# Reshaping a minibinder for a peptidyl-prolyl isomerase

A site that mixes aromatic and aliphatic side chains with charged and polar ones poses a double problem: a binder must cover the greasy surface without stranding polar groups away from water. The target here, a peptidyl-prolyl cis-trans isomerase from the Patescibacteria group, presented such a site to a helical minibinder of 63 residues. All structures and binding effects described here were inferred by computation, not measured.

Target sequence: MNKTYTFPGVLPAQEVDKKVRIKTNKGDILVQVDSKAGPNAASNFIYLVKEGFYNGTIFHRVIPGFMIQGGDPTGTGTGGPGYRFKNDPVAGLPEKTLTIQGTTMSAPVYEKGVLAMANAGPDTNGSQFFIMVADYPLSPDYSIFGKVIEGQDVADAISNLPRNSQDRPNEEVKMLSVSVEE

Starting binder: MTIDELLKELAKLLSEEDFNDYMAILYIKWGLDFKSIDENSEAYKELKKEVEEFYEKVKREKQ

Structure prediction before any mutation:
Amino acid sequence: MNKTYTFPGVLPAQEVDKKVRIKTNKGDILVQVDSKAGPNAASNFIYLVKEGFYNGTIFHRVIPGFMIQGGDPTGTGTGGPGYRFKNDPVAGLPEKTLTIQGTTMSAPVYEKGVLAMANAGPDTNGSQFFIMVADYPLSPDYSIFGKVIEGQDVADAISNLPRNSQDRPNEEVKMLSVSVEE
Amino acid sequence: MTIDELLKELAKLLSEEDFNDYMAILYIKWGLDFKSIDENSEAYKELKKEVEEFYEKVKREKQ
């Protein structure tokens, strides 16, 4: 690692609410960053994009009917940018009732195309993020910061690639470049 | 049985909808990365016991 990164704080919406193109060896995904949904996560994402942090990272975990996850420079799922930052609140999502063997619980639904921060518990956001490839119920503990506006079919196709028991694609899916689009 | 083996068996015993709901419950309760929990941790032991108990309940009810 030849550079130190620090969490930028919340940046002005005008600097953050950009389109970001994720060019992969499987096709392009264009996302709209949304500082209103997740001011900390969105600011962090744009900062790391502009630093070139995501260039050459991978989608190391892909699950059909759920999501694709990447943005770890080590490619292991344990790495990040060298800092952690607090969650944004997640509110206003539709709810789904989960019923299994007579047990019922309700959870918010992360809608297809949403981008959210992966984490290892409260306020442990780093660089890893996931893209939803289906509507899926999750706890509201993953800060939402954007949405796919083009290339959802690319994300969907990536989610269906052959993978091992840890959901790692057998053939590497690389983010060749991740950049703000004018 | 490993957690992965238990989940594969549960996928055979449950409908697609019920299995997807169970997986969502595991992600909600144990975190998005529950498959990476250290096998030597107390969290892993609790998770495995929970999945084993659910598997045995489902298996019993399907016979």

Each step was compared with the parent sequence, the best design up to that point, and its mutations were carried forward only if predicted binding improved.

## 1. Leucine in place of Tyr27

Tyr27, on the binder's second helix, lay against the target's Phe66 and Tyr136. Leucine there was predicted to diminish binding. It still touched both rings and also reached target Leu138, so the contacts alone did not explain the loss.

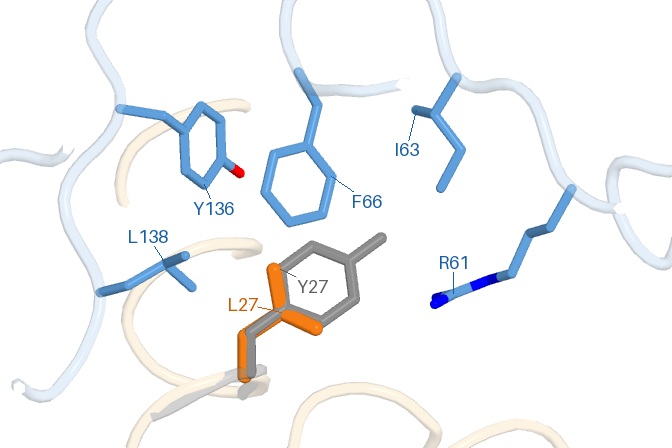
Leucine (orange) in place of Tyr27 (gray), with target residues including Phe66, Tyr136 and Leu138 in blue. Each close-up shows one of several predicted models, with close polar atoms joined by dashes; only those that persist from model to model count as bonds in the text.

## 2. Leucine in place of Ala24, arginine in place of Tyr27

Binder Ala24 rested on target Tyr136 and Pro137, a helical turn from Tyr27 and its aromatic partners. With both replaced, the modelled interaction got weaker. Leu24 added target Leu98, while Arg27 hydrogen-bonded to target Tyr136 but approached the positive charge of target Arg61. Binder Asp21 lost its contacts with target Lys96 and Leu98, suggesting a shifted helix, though either mutation could have been responsible.

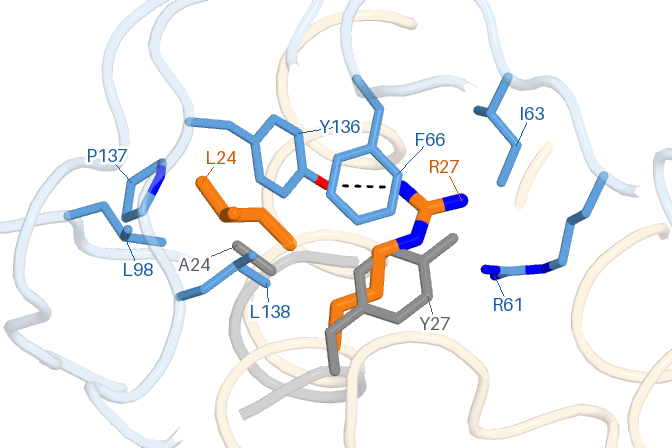
Leucine in place of Ala24 and arginine in place of Tyr27, with target Arg61, Phe66, Leu98 and Tyr136.

## 3. Leucine in place of Ile25, tyrosine in place of Lys35

Binder Ile25 covered target Leu98, Ile100 and Met105, and Lys35, in the binder's loop, formed a salt bridge with target Asp167. Predicted binding was reduced by the pair. Leu25 kept the same partners, whereas Tyr35 traded the bridge for contact with target Arg61. Either that trade or the altered branching at position 25 may have been costly.

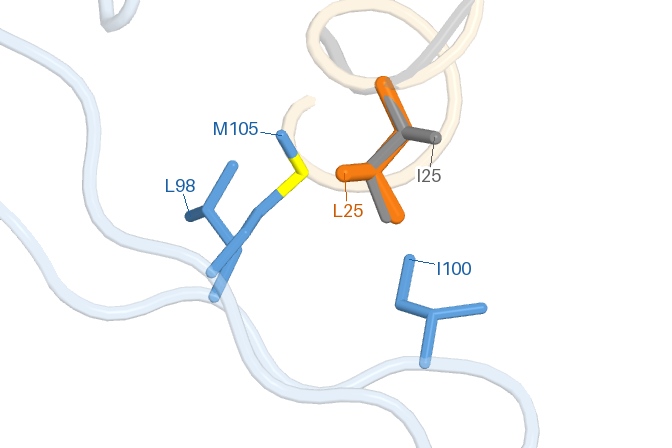
Leucine in place of Ile25, with target Leu98, Ile100 and Met105.

## 4. Arginine in place of Lys57

Lys57, on the binder's third helix, only grazed target Gln101. Arginine left predicted binding essentially unchanged and was not kept. Its contact was just as marginal, so exchanging positive side chains probably altered little.

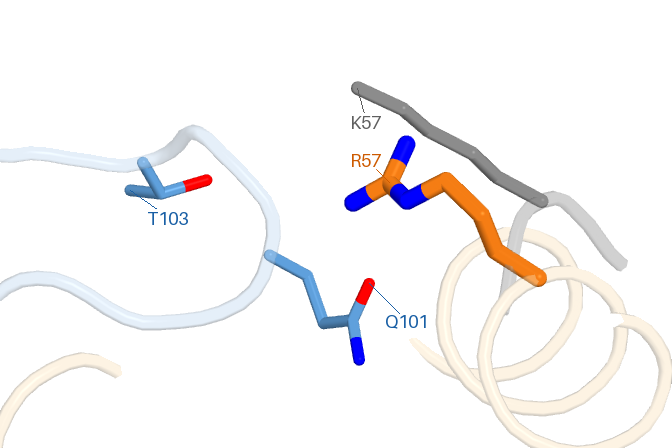
Arginine in place of Lys57, with target Gln101 and Thr103.

## 5. Leucine in place of Ala24, valine in place of Leu32

Binder Ala24 bordered target Tyr136 and Pro137. The binder's loop residue Leu32 nestled among target Phe66, Phe130 and Tyr142, its backbone hydrogen-bonded to target Arg61 and Tyr142. Together, the mutations weakened the modelled interaction. Val32 preserved the backbone bonds and touched target Leu138 but lost Phe130, and binder Asp21 again lost its partners. Valine may have been too short, or Leu24 too bulky.

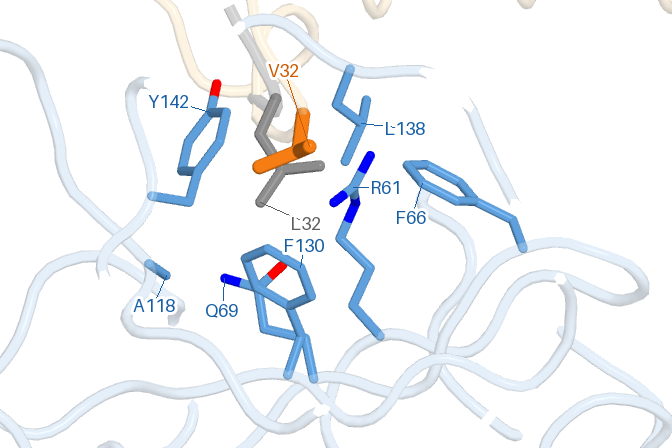
Valine in place of Leu32, with target Phe66, Phe130, Leu138 and Tyr142.

## 6. Tryptophan in place of Ile28

Ile28, on the binder's second helix, sat against target Met105 and Leu138. Predicted binding was sharply reduced with tryptophan. The ring retained Met105 but met target Ser139 instead of Leu138, suggesting that it could not fit the space isoleucine had filled.

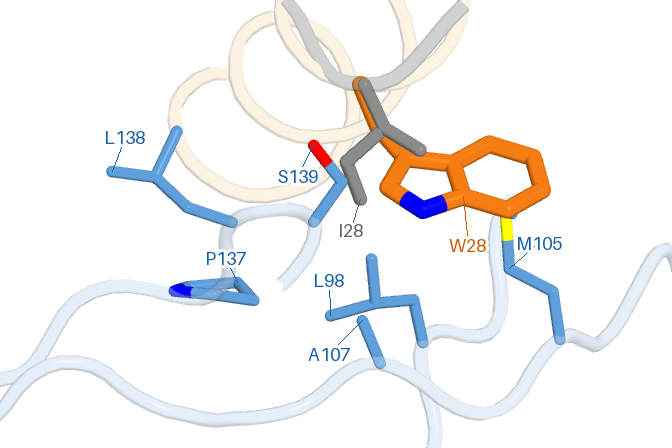
Tryptophan in place of Ile28, with target Met105, Leu138 and Ser139.

## 7. Isoleucine in place of Leu32

Binder Leu32 occupied the aromatic pocket of target Phe66, Phe130 and Tyr142. Its isomer isoleucine was predicted to boost binding, and this variant became the parent sequence. Ile32 held those rings and the backbone hydrogen bonds while adding target Leu138. Moving the branch closer to the backbone probably filled the pocket more snugly, without valine's loss of reach.

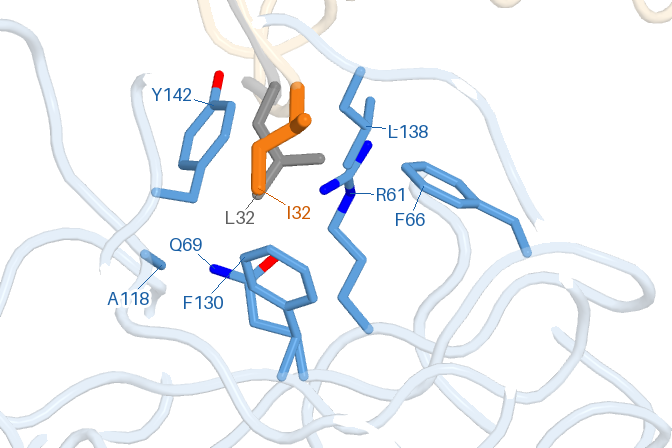
Isoleucine in place of Leu32, with target Phe66, Phe130, Leu138 and Tyr142.

## 8. Histidine in place of Glu61

Near the binder's C-terminus, Glu61 hydrogen-bonded to target Gln101. The modelled interaction was about as strong with histidine, and the parent stood. His61 merely brushed Gln101, implying that the bond was worth little, as is common where water competes.

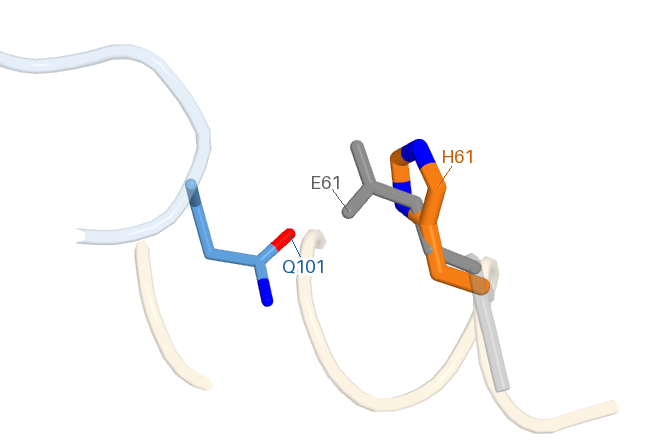
Histidine in place of Glu61, with target Gln101.

## 9. Glutamate in place of Tyr27

The ring of binder Tyr27 leaned on target Phe66 and Tyr136. Glutamate was predicted to diminish binding greatly. No reliable bound arrangement emerged, so there were no new contacts to interpret. A carboxylate is costly to remove from water, and plausibly suited this aromatic surface poorly.

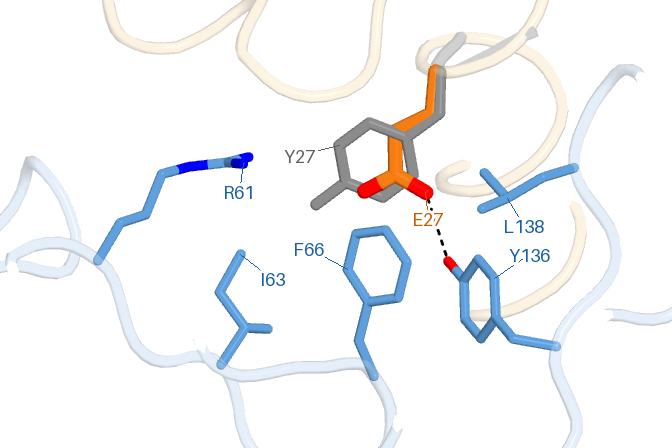
Glutamate in place of Tyr27, with target Arg61, Phe66 and Tyr136.

## 10. Glutamate in place of Asp21

Asp21, on the binder's second helix, formed a salt bridge with target Lys96 and touched target Leu98. Lengthening it made no clear difference to predicted binding, so aspartate stayed. Glu21 kept Leu98 and exchanged the bridge for a hydrogen bond to the backbone of target Thr99, apparently an even trade.

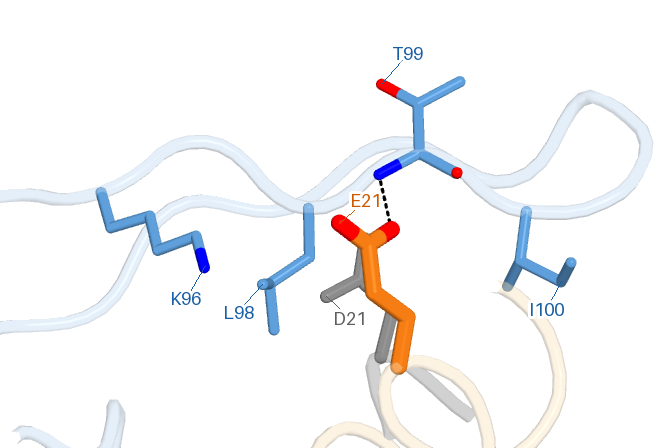
Glutamate in place of Asp21, with target Lys96, Leu98 and Thr99.

## 11. Phenylalanine in place of Tyr27, proline in place of Lys35

Binder Tyr27 contacted target Phe66 and Tyr136, while binder Lys35 paired with target Asp167. The modelled interaction became much weaker after this step. Phe27 kept both aromatic partners, but Pro35 lost the salt bridge and scarcely reached target Arg61. Proline may have strained the loop, although the missing tyrosine hydroxyl could also have mattered.

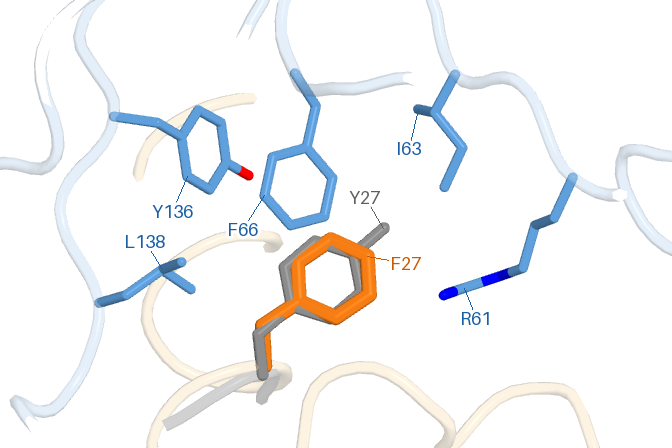
Phenylalanine in place of Tyr27, with target Phe66 and Tyr136.

## 12. Arginine in place of both Tyr27 and Lys57

In the parent sequence, Tyr27 lay on target Phe66 and Tyr136, and Lys57 rested against target Gln101. Predicted binding was improved, and both arginines were carried forward alongside Ile32.

Arg27 maintained the aromatic contacts and hydrogen-bonded to Tyr136, despite the like charge of target Arg61 nearby. Arg57 hydrogen-bonded to the backbone of Gln101. Elsewhere, binder Lys29 reached target Met105 and binder Asp33 met Arg61, while the salt bridges of binder Asp21 and Lys35 disappeared.

Arginine can lay its long stem on a ring while its tip donates hydrogen bonds, which may have helped. Neither mutation could take sole credit: Arg57 alone had been neutral on an earlier parent, and Arg27 had appeared only with Leu24.

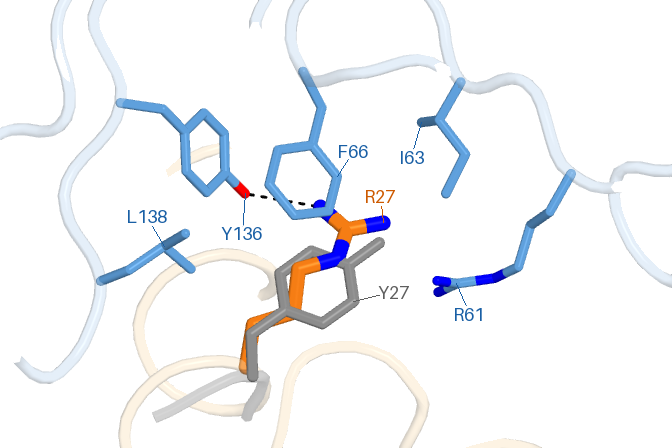
Arginine in place of Tyr27, with target Arg61, Phe66 and Tyr136.

## 13. Alanine in place of Lys35, proline in place of Glu61

Binder Lys35 and Glu61 now only skimmed target Ser165 and Gln101, respectively. Replacing them was predicted to diminish binding. Neither new residue made a lasting contact, and binder Asp33 lost its packing and salt bridge with target Arg61. The effect was probably indirect, through a changed loop or a helix end disturbed by proline.

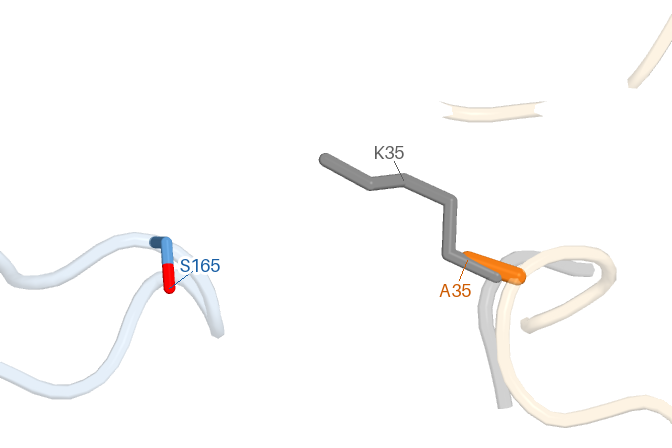
Alanine in place of Lys35, with target Ser165.

## 14. Phenylalanine in place of Ile25, lysine in place of Arg57

Binder Ile25 spanned target Leu98, Ile100, Thr103 and Met105, and binder Arg57 bonded to the backbone of target Gln101. Predicted binding stayed roughly level, so neither mutation was kept. Phe25 touched only Ile100 and Met105, and Lys57 lost the hydrogen bond. The thinner contacts did not explain this tolerance.

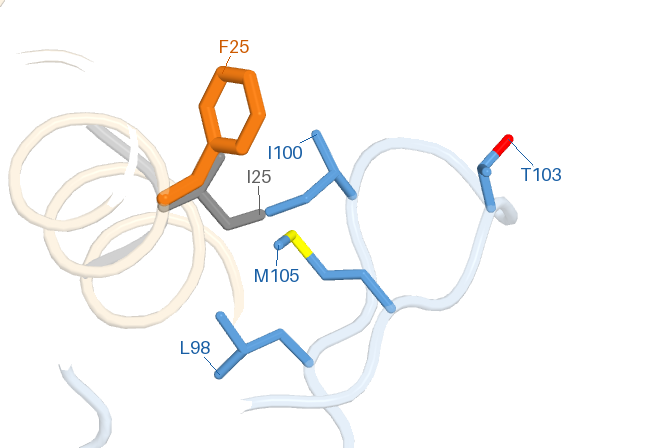
Phenylalanine in place of Ile25, with target Leu98, Ile100, Thr103 and Met105.

## 15. Tryptophan in place of Ile28, glycine in place of Asp33

Binder Ile28 fitted among target Met105, Ala107, Pro137 and Leu138, while binder Asp33 formed a salt bridge with target Arg61. The modelled interaction got weaker. Trp28 gave up Pro137 for target Ser139, and Gly33 had no stable partner. Crowding would agree with step 6, but the lost bridge and a more flexible loop may have contributed.

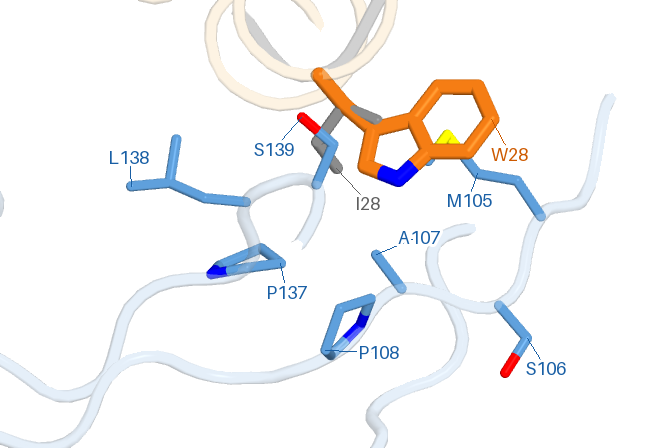
Tryptophan in place of Ile28, with target Met105, Ala107, Leu138 and Ser139.

## The resulting design and what the target favors

The best design came from step 12, with arginine in place of Tyr27 and Lys57 and isoleucine in place of Leu32. Its predicted binding was improved over the start, and its interface was modelled with confidence.

Final binder: MTIDELLKELAKLLSEEDFNDYMAILRIKWGIDFKSIDENSEAYKELKKEVEEFYERVKREKQ

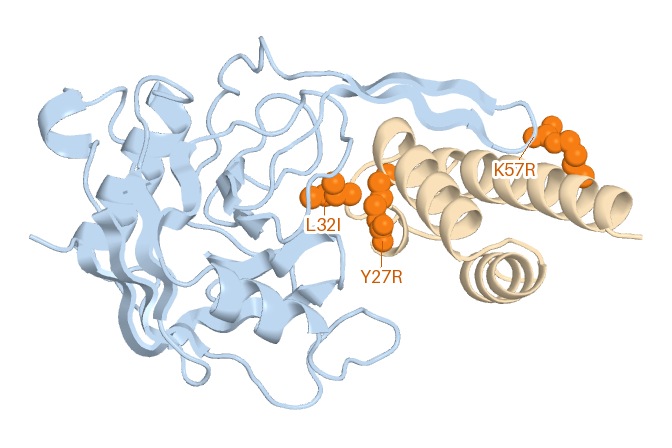
The final complex, with the target pale blue, the binder pale orange and the mutated side chains as orange spheres.

The predictions favored an interface carried by the binder's second helix and the following loop. Hydrophobic residues at positions 25 and 28 covered the target surface around Met105, and isoleucine at 32 suited the aromatic pocket while its backbone bonded to target Arg61 and Tyr142. Binder position 27 appeared to prefer a long side chain with a hydrogen-bond donor at its tip, and fared best as arginine together with Arg57. Binder Asp33 offered a countercharge to target Arg61, while positions 21, 57 and 61 tolerated the polar exchanges tried.

The predictions argued against tryptophan at binder position 28, and against leucine or especially glutamate at 27. Leucine at 24, valine at 32, glycine at 33, proline at 61 and replacements of Lys35 were also suspect, though each was tested only alongside another mutation.